Designing an antibody against a DUF503 protein

How does an antibody grip a surface where charged side chains surround a few nonpolar footholds and a stretch of exposed backbone? Burying polar groups costs them their water, so a binder must supply hydrogen-bond partners while fitting closely against prolines and tryptophans. Our target is a DUF503 domain-containing protein from Planctomycetota.

Here is its sequence: MLKVGILQLHIEIPWAESLKDKRSVIKSIKDKTRRRFNVSISEFDNLDVPNGASLAIVMAGTDAKYILGALDKFRETMREWPEANLIDHQVEIL

And here is the starting antibody Fv: VH: QVQLQQSGPRLVRPSQTLSLTCAISGDSIDSSGTSWSWIRQSPSRGLEWLGRTFYAILGLDDYAVSVKSRITVNPDTSRNQFTLQLNSVTPEDTALYYCARGEKSRGSATYTFDYWGQGTLVTVSS VL: QSALTQPASVSGSPGQSITISCTGTSSDVGRKGFVSWYQQHPDKAPKVLLYEVSKRASGVSSRFSGSKSGNTASLTISGLQAEDQADYHCSSIRGPSGYVFGGGTKLTVL

Structure prediction before any mutation:
Amino acid sequence: MLKVGILQLHIEIPWAESLKDKRSVIKSIKDKTRRRFNVSISEFDNLDVPNGASLAIVMAGTDAKYILGALDKFRETMREWPEANLIDHQVEIL
Amino acid sequence: QVQLQQSGPRLVRPSQTLSLTCAISGDSIDSSGTSWSWIRQSPSRGLEWLGRTFYAILGLDDYAVSVKSRITVNPDTSRNQFTLQLNSVTPEDTALYYCARGEKSRGSATYTFDYWGQGTLVTVSS
Amino acid sequence: QSALTQPASVSGSPGQSITISCTGTSSDVGRKGFVSWYQQHPDKAPKVLLYEVSKRASGVSSRFSGSKSGNTASLTISGLQAEDQADYHCSSIRGPSGYVFGGGTKLTVL
Repeated sequence: MLKVGILQLHIEIPWAESLKDKRSVIKSIKDKTRRRFNVSISEFDNLDVPNGASLAIVMAGTDAKYILGALDKFRETMREWPEANLIDHQVEIL
Repeated sequence: QVQLQQSGPRLVRPSQTLSLTCAISGDSIDSSGTSWSWIRQSPSRGLEWLGRTFYAILGLDDYAVSVKSRITVNPDTSRNQFTLQLNSVTPEDTALYYCARGEKSRGSATYTFDYWGQGTLVTVSS
Repeated sequence: QSALTQPASVSGSPGQSITISCTGTSSDVGRKGFVSWYQQHPDKAPKVLLYEVSKRASGVSSRFSGSKSGNTASLTISGLQAEDQADYHCSSIRGPSGYVFGGGTKLTVL
């Protein structure tokens, strides 16, 4: 059975004063995520906001418990991420 | 009990490399939510943050603009320690050097320095 | 880049309250949650007192309190005691340059 996990993260980057500053942080998050996790990751909202970002993380698989565990581990990595503050998240399995 | 124990030379000649070591006990360099910094203090400039390493998220070392071309902070997990290397020193690098643990509270974007080494006074002169 | 601005010295008598200011910019002190305060006795390493403007570190007396208005943060010490005589440093984060400290304030208890 196909299962699809969707994690939405809303983060703040308080020191960022320009979209260039934000892009540097977001690029680092994306690059490190893709090396560690088998997920798709993209910014889906607040694209014009220099000190905030909304990220979507999507994982496909067959085991909902495994998907939720992996997304939870990724979310905990984001809580500790320097230069970014995780302010809200939402998770669902389809 | 977390303790940071510093070691390294107290006299360095101009143009040489200043190397200091900070050994960690009571915590692990790879602990979640921690970073490891070098900070120096002089009468003329006060406290000055130099740089840090983030072992939990590899490759995110961060250095003050003023020293960024000359500094390296290296973690060593096998010895549970981290080092400062500051190249091409001048007498203006004379200062009391501290290592410090940074800790990030949940819901914060910043680290605060909650444990410090004992300090090493380094003199740069001929 | 310049340090955050603190008065060079302040003084007070035992039992009084004093306030130490720390002025930065909208990119450091003016940002939410980015101010910490450190106490440093002679020949000792600094010790964190407050973080995130007003939160006390573990074991720190409630006589120490913090606030912020605009780009200026304040440390208030009530009920001054002789052991409060020390240097006090504020800190904040300033973009990708990392941490910035104030120039320090010497508190003398009279």

Structures and outcomes are computed, not measured, with each effect reflecting how a model rates the predicted interface. Numbering runs sequentially along each chain. Antibody residues carry VH or VL, and unprefixed residues are the target's. Each variant is built on and compared with the baseline, the best design so far.

We begin with VH Y111K + VL R31F. The CDR-H3 tyrosine rests on P82 and hydrogen-bonds to the E80 backbone, while the CDR-L1 arginine has no steady partner. Predicted affinity is lower. The complex cannot be modelled reliably, so the lost tyrosine contacts are only a suspect.

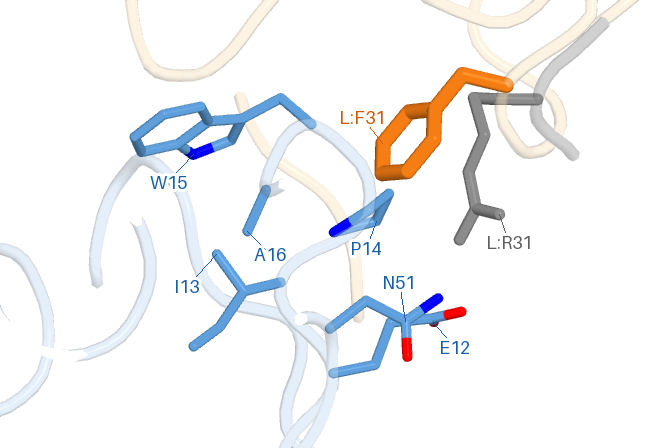
VL R31F, overlaid on the earlier pose near P14 and W15, with the old side chain gray, the new orange and target residues blue. Only one of the repeated predictions is pictured each time, with dashes for its possible hydrogen bonds; the description keeps to bonds found in a majority of the models.

VH A109M lengthens a CDR-H3 alanine lying against P14. Predicted affinity decreases. No dependable pose emerges, but methionine may simply need too much room.

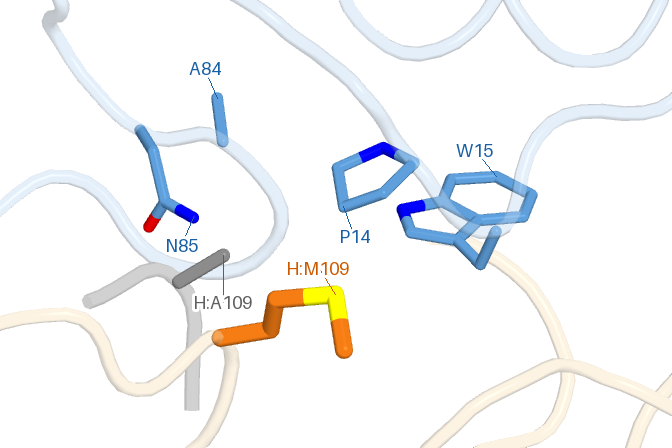
VH A109M beside P14, W15, A84 and N85.

VH A109S + VL G33L adds a hydroxyl to that same neighbor of P14 and replaces a CDR-L1 glycine with no lasting contact. The predicted effect is negative. With the geometry uncertain, either mutation could be responsible.

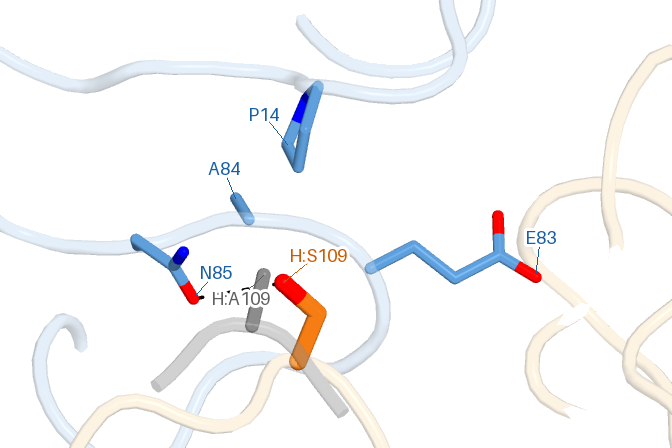
VH A109S beside P14, E83, A84 and N85.

In VH L58F + VH G107S, the CDR-H2 leucine grazes K32, and the CDR-H3 glycine's backbone bonds to N85. The pair is predicted to boost binding and becomes the baseline. Neither new residue makes much contact, but VH I57 now meets T77 and the VH R106 backbone bonds to N85, suggesting that the loops settle differently.

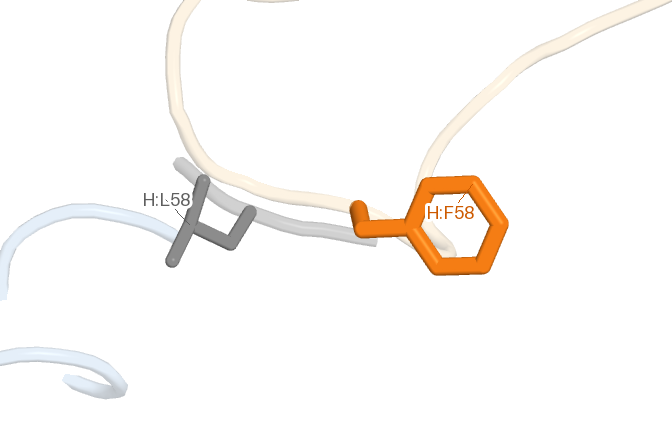
VH L58F, with the old binder overlaid on the new pose.

VH I57V + VL R31G trims an isoleucine touching T77 and E80, and removes an arginine that now lies against W15 and pairs with D21. Predicted affinity decreases. Valine meets K73, while glycine only skims E17. Losing the arginine's packing and salt bridge is a plausible cost.

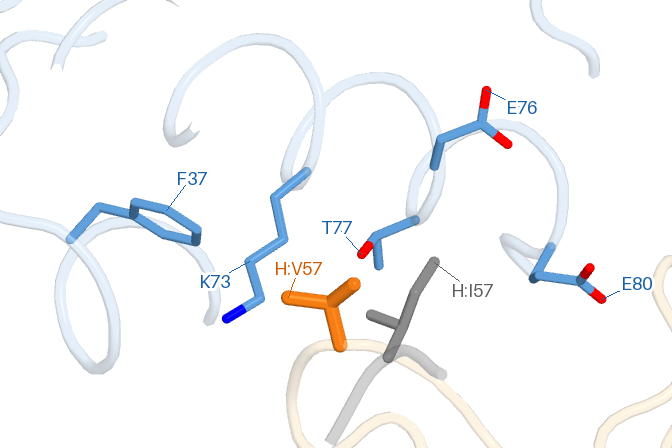
VH I57V among K73, E76, T77 and E80.

Consider VH K104T + VH A109W. The lysine bonds to the backbone of R79, W81 and A84. The alanine nestles among P14, E83 and A84, with a backbone-to-backbone bond to E83. Predicted affinity is far lower, and no reliable pose remains. Threonine probably lacks the lysine's reach, and tryptophan may crowd a tight site.

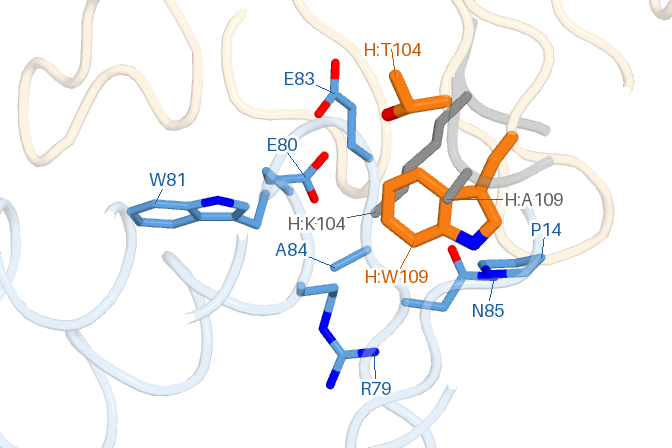
VH K104T + VH A109W, overlaid on the earlier pose near P14, W81, E83 and A84.

VH S32G removes a CDR-H1 side chain that brushes E80. Predicted affinity is about the same, so the baseline stays. Glycine makes no steady contact and VH G33 loses its bond to E80, suggesting that this edge contributes little here.

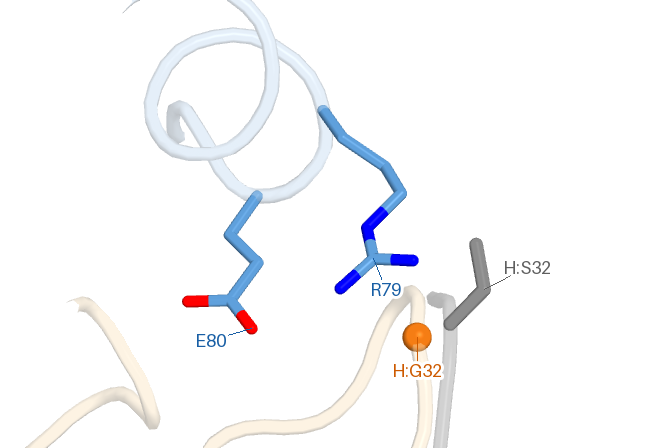
VH S32G near R79 and E80.

VH S107F + VH A109Q enlarges a serine grazing P14 and the alanine tucked against P14, E83 and A84. The predicted effect is strongly negative. Crowding would explain it, although there is no trustworthy pose to inspect.

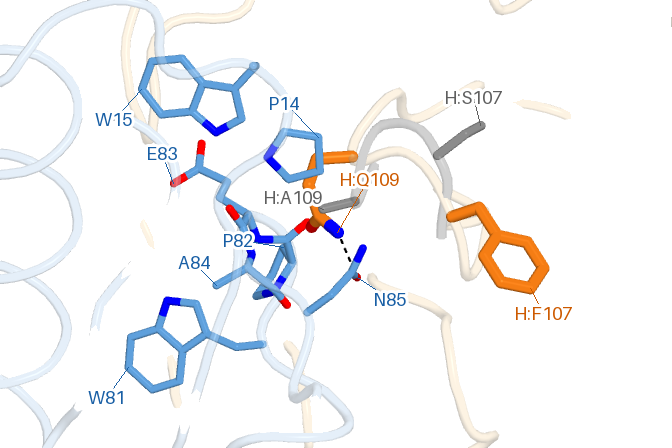
VH S107F + VH A109Q near P14, W15, E83 and N85.

VH I57V + VL R31K changes the isoleucine on T77 and E80 and the arginine on W15 and D21. Predicted affinity is higher, and both mutations carry forward. Valine keeps T77, and lysine keeps both the W15 packing and the D21 salt bridge. Only VL position 31 separates this from the earlier valine variant, so a long, positive side chain appears to suit it better than glycine.

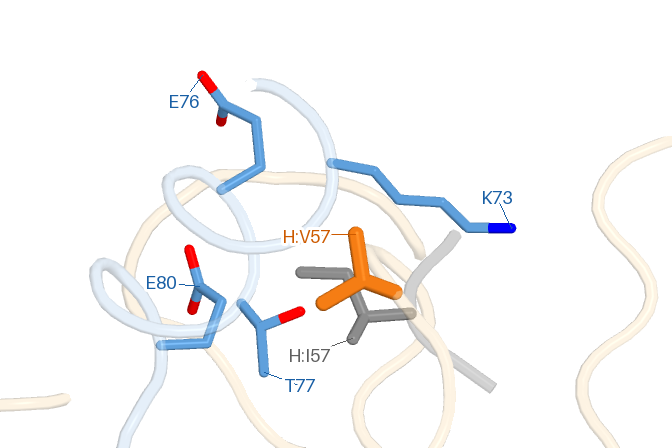
VH I57V beside K73, E76, T77 and E80.

VH G59W replaces a CDR-H2 glycine in faint contact with K32 and R36. Predicted affinity increases greatly, giving us a new baseline. Tryptophan itself merely brushes R36, but the pose shifts. VH R52 pairs with E83, VH F54 meets K32 and the VH A56 backbone bonds to T77, while VH F58 and VH L60 give up some contacts. The benefit probably comes from reseating the loop.

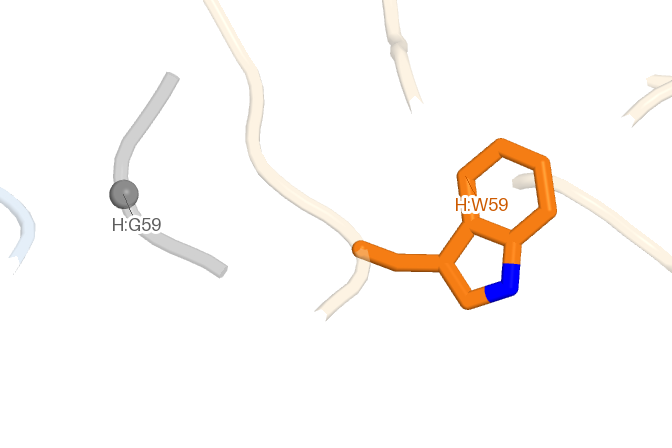
VH G59W, with the old binder superimposed on the new pose.

In VH G33F + VL I93R, the glycine's backbone bonds to E80, and the CDR-L3 isoleucine touches W15 and E83. The pair is predicted to diminish binding. Arginine gains a salt bridge to E83 but leaves W15, and phenylalanine only grazes R79 and E80. The added charge pairing apparently cannot repay the losses.

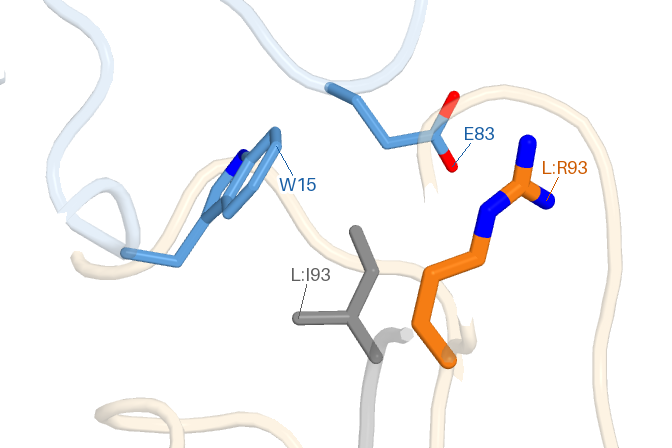
VL I93R beside W15 and E83.

VH S32G + VH Y111R replaces a serine now bonded to E80 and the tyrosine covering P82 and E83. Predicted affinity is lower. Glycine hardly reaches E80, and arginine pairs with E83 but abandons P82. Since VH S32G alone is neutral on an earlier baseline, the missing ring is the likelier cause.

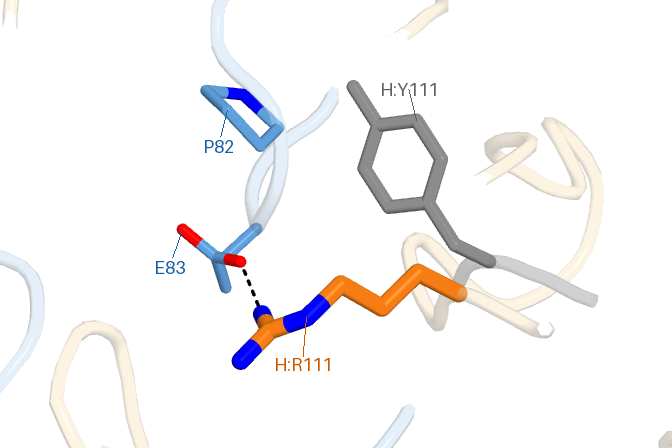
VH Y111R beside P82 and E83.

VH F54A + VH T110M changes a phenylalanine against K32 and P82 and a threonine against W15. Predicted affinity hardly moves, and the baseline stands. Alanine just reaches P82, while methionine retains W15. New contacts from VH V57 and VH F58 to K73 may offset the lost ring.

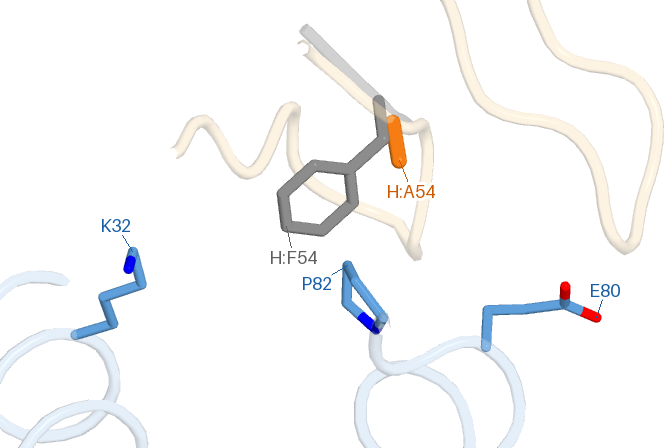
VH F54A near K32, E80 and P82.

Take VH R106S + VH T110F. The arginine lies along N85, bonds to it through its own backbone and also bonds to the L86 backbone, while the threonine touches W15. Predicted affinity decreases sharply. Serine holds nothing steadily, phenylalanine skims P82, and VH K104 loses its bonds to A84 and N85. Together the mutations seem to loosen CDR-H3's hydrogen-bond network.

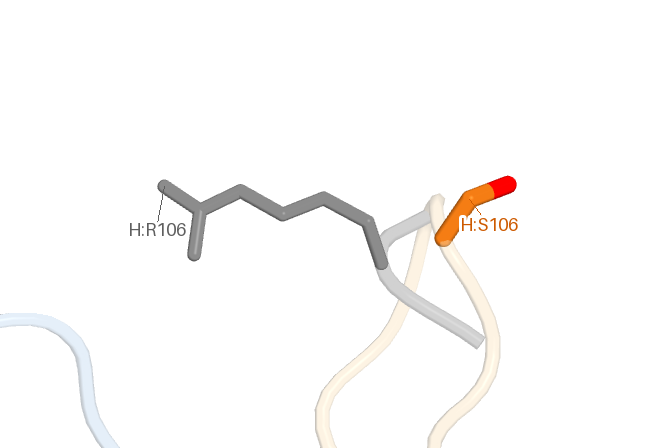
VH R106S, with the old binder placed on the new pose.

VH G33H adds a side chain where the backbone bonds to E80. The predicted effect is neutral, and we keep glycine. Histidine preserves the bond, presumably because it needs no particular side chain.

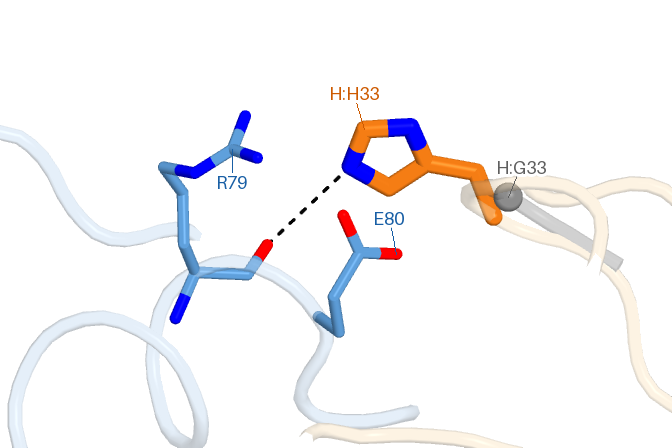
VH G33H near R79 and E80.

VH S32R + VH G33N alters both CDR-H1 residues that hydrogen-bond to E80. Predicted affinity is essentially unchanged, so neither mutation is kept. Arginine forms a salt bridge with E80 but approaches the positive R79, and asparagine loses the backbone bond. These effects may cancel.

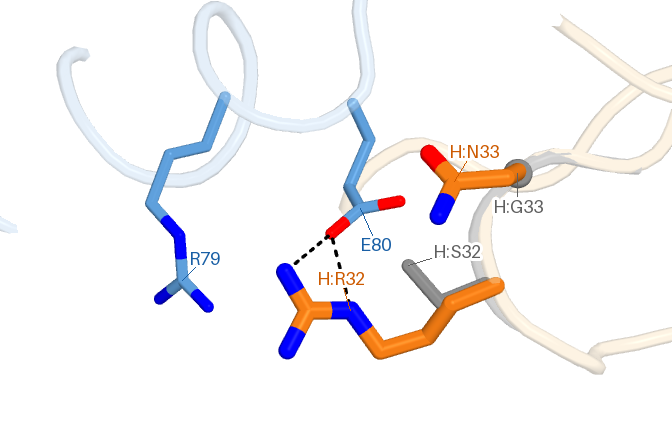
VH S32R + VH G33N beside R79 and E80.

VH A109N + VL F34V changes the alanine among P14, E83 and A84 and a CDR-L1 phenylalanine spanning P14 and W15. Predicted affinity is much lower. Asparagine adds bonds to A84 and N85, and valine retains W15, but neither packs against P14. VH K104 and VH R106 also lose bonds to N85, so asparagine may be displacing better partners.

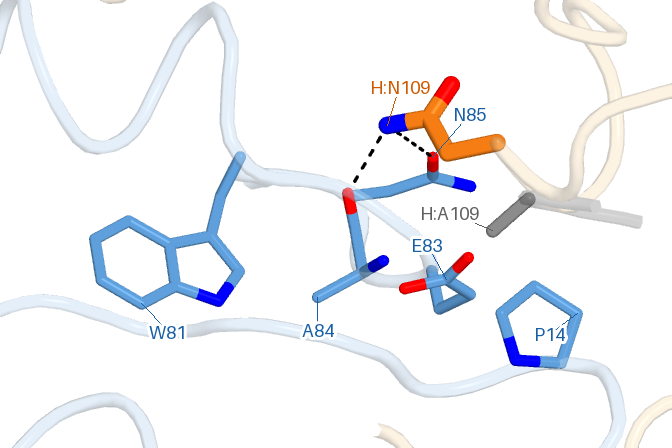
VH A109N among P14, E83, A84 and N85.

VH F54Y + VL G33S adds hydroxyls to the ring on K32 and P82 and at a glycine whose backbone now bonds to E17. Predicted affinity stays level, and the baseline holds. Tyrosine bonds to K32, and serine adds an E17 bond and W15 packing. However, VL K31 and VL K32 release E17, which suggests an even trade.

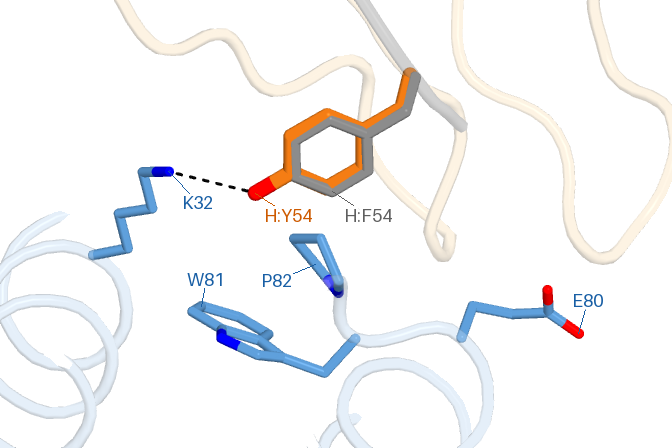
VH F54Y near K32, W81 and P82.

The best design overall carries VH I57V + VH L58F + VH G59W + VH G107S + VL R31K, and its predicted affinity is far higher than the starting antibody's.

Its sequence is: VH: QVQLQQSGPRLVRPSQTLSLTCAISGDSIDSSGTSWSWIRQSPSRGLEWLGRTFYAVFWLDDYAVSVKSRITVNPDTSRNQFTLQLNSVTPEDTALYYCARGEKSRSSATYTFDYWGQGTLVTVSS VL: QSALTQPASVSGSPGQSITISCTGTSSDVGKKGFVSWYQQHPDKAPKVLLYEVSKRASGVSSRFSGSKSGNTASLTISGLQAEDQADYHCSSIRGPSGYVFGGGTKLTVL

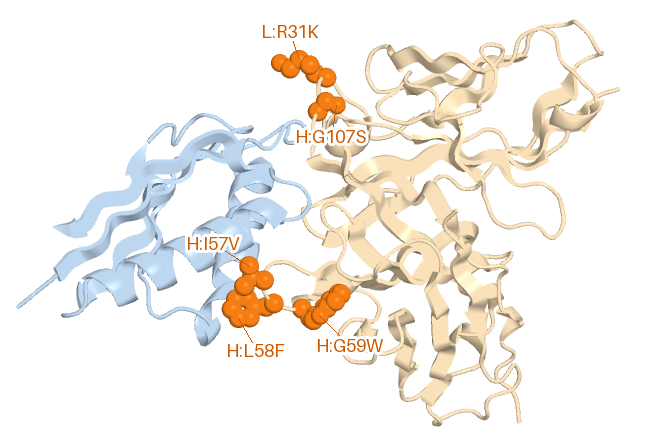
The final complex, with the target pale blue, the binder pale orange and side chains that differ from the start as orange spheres.

So what does this target want? The predictions favor a CDR-H3 that satisfies the backbone from W81 to L86 with long hydrogen-bond donors, VH K104 and VH R106. Alongside them, a small VH A109 fits against P14 and an aromatic VH Y111 covers P82. Nonpolar VL F34 and VL I93 meet W15, while the CDR-L1 backbone holds E17. Most of these preferences are inferred from paired mutations.

In CDR-H2, the predictions favor tryptophan at VH position 59, apparently for how it seats the loop, and at VL position 31 they prefer lysine to glycine. VH positions 32, 33 and 54 tolerate some variety. They disfavor enlarging VH A109, shortening the long donors, and trading packing on P14, W15 or P82 for an extra hydrogen bond or salt bridge.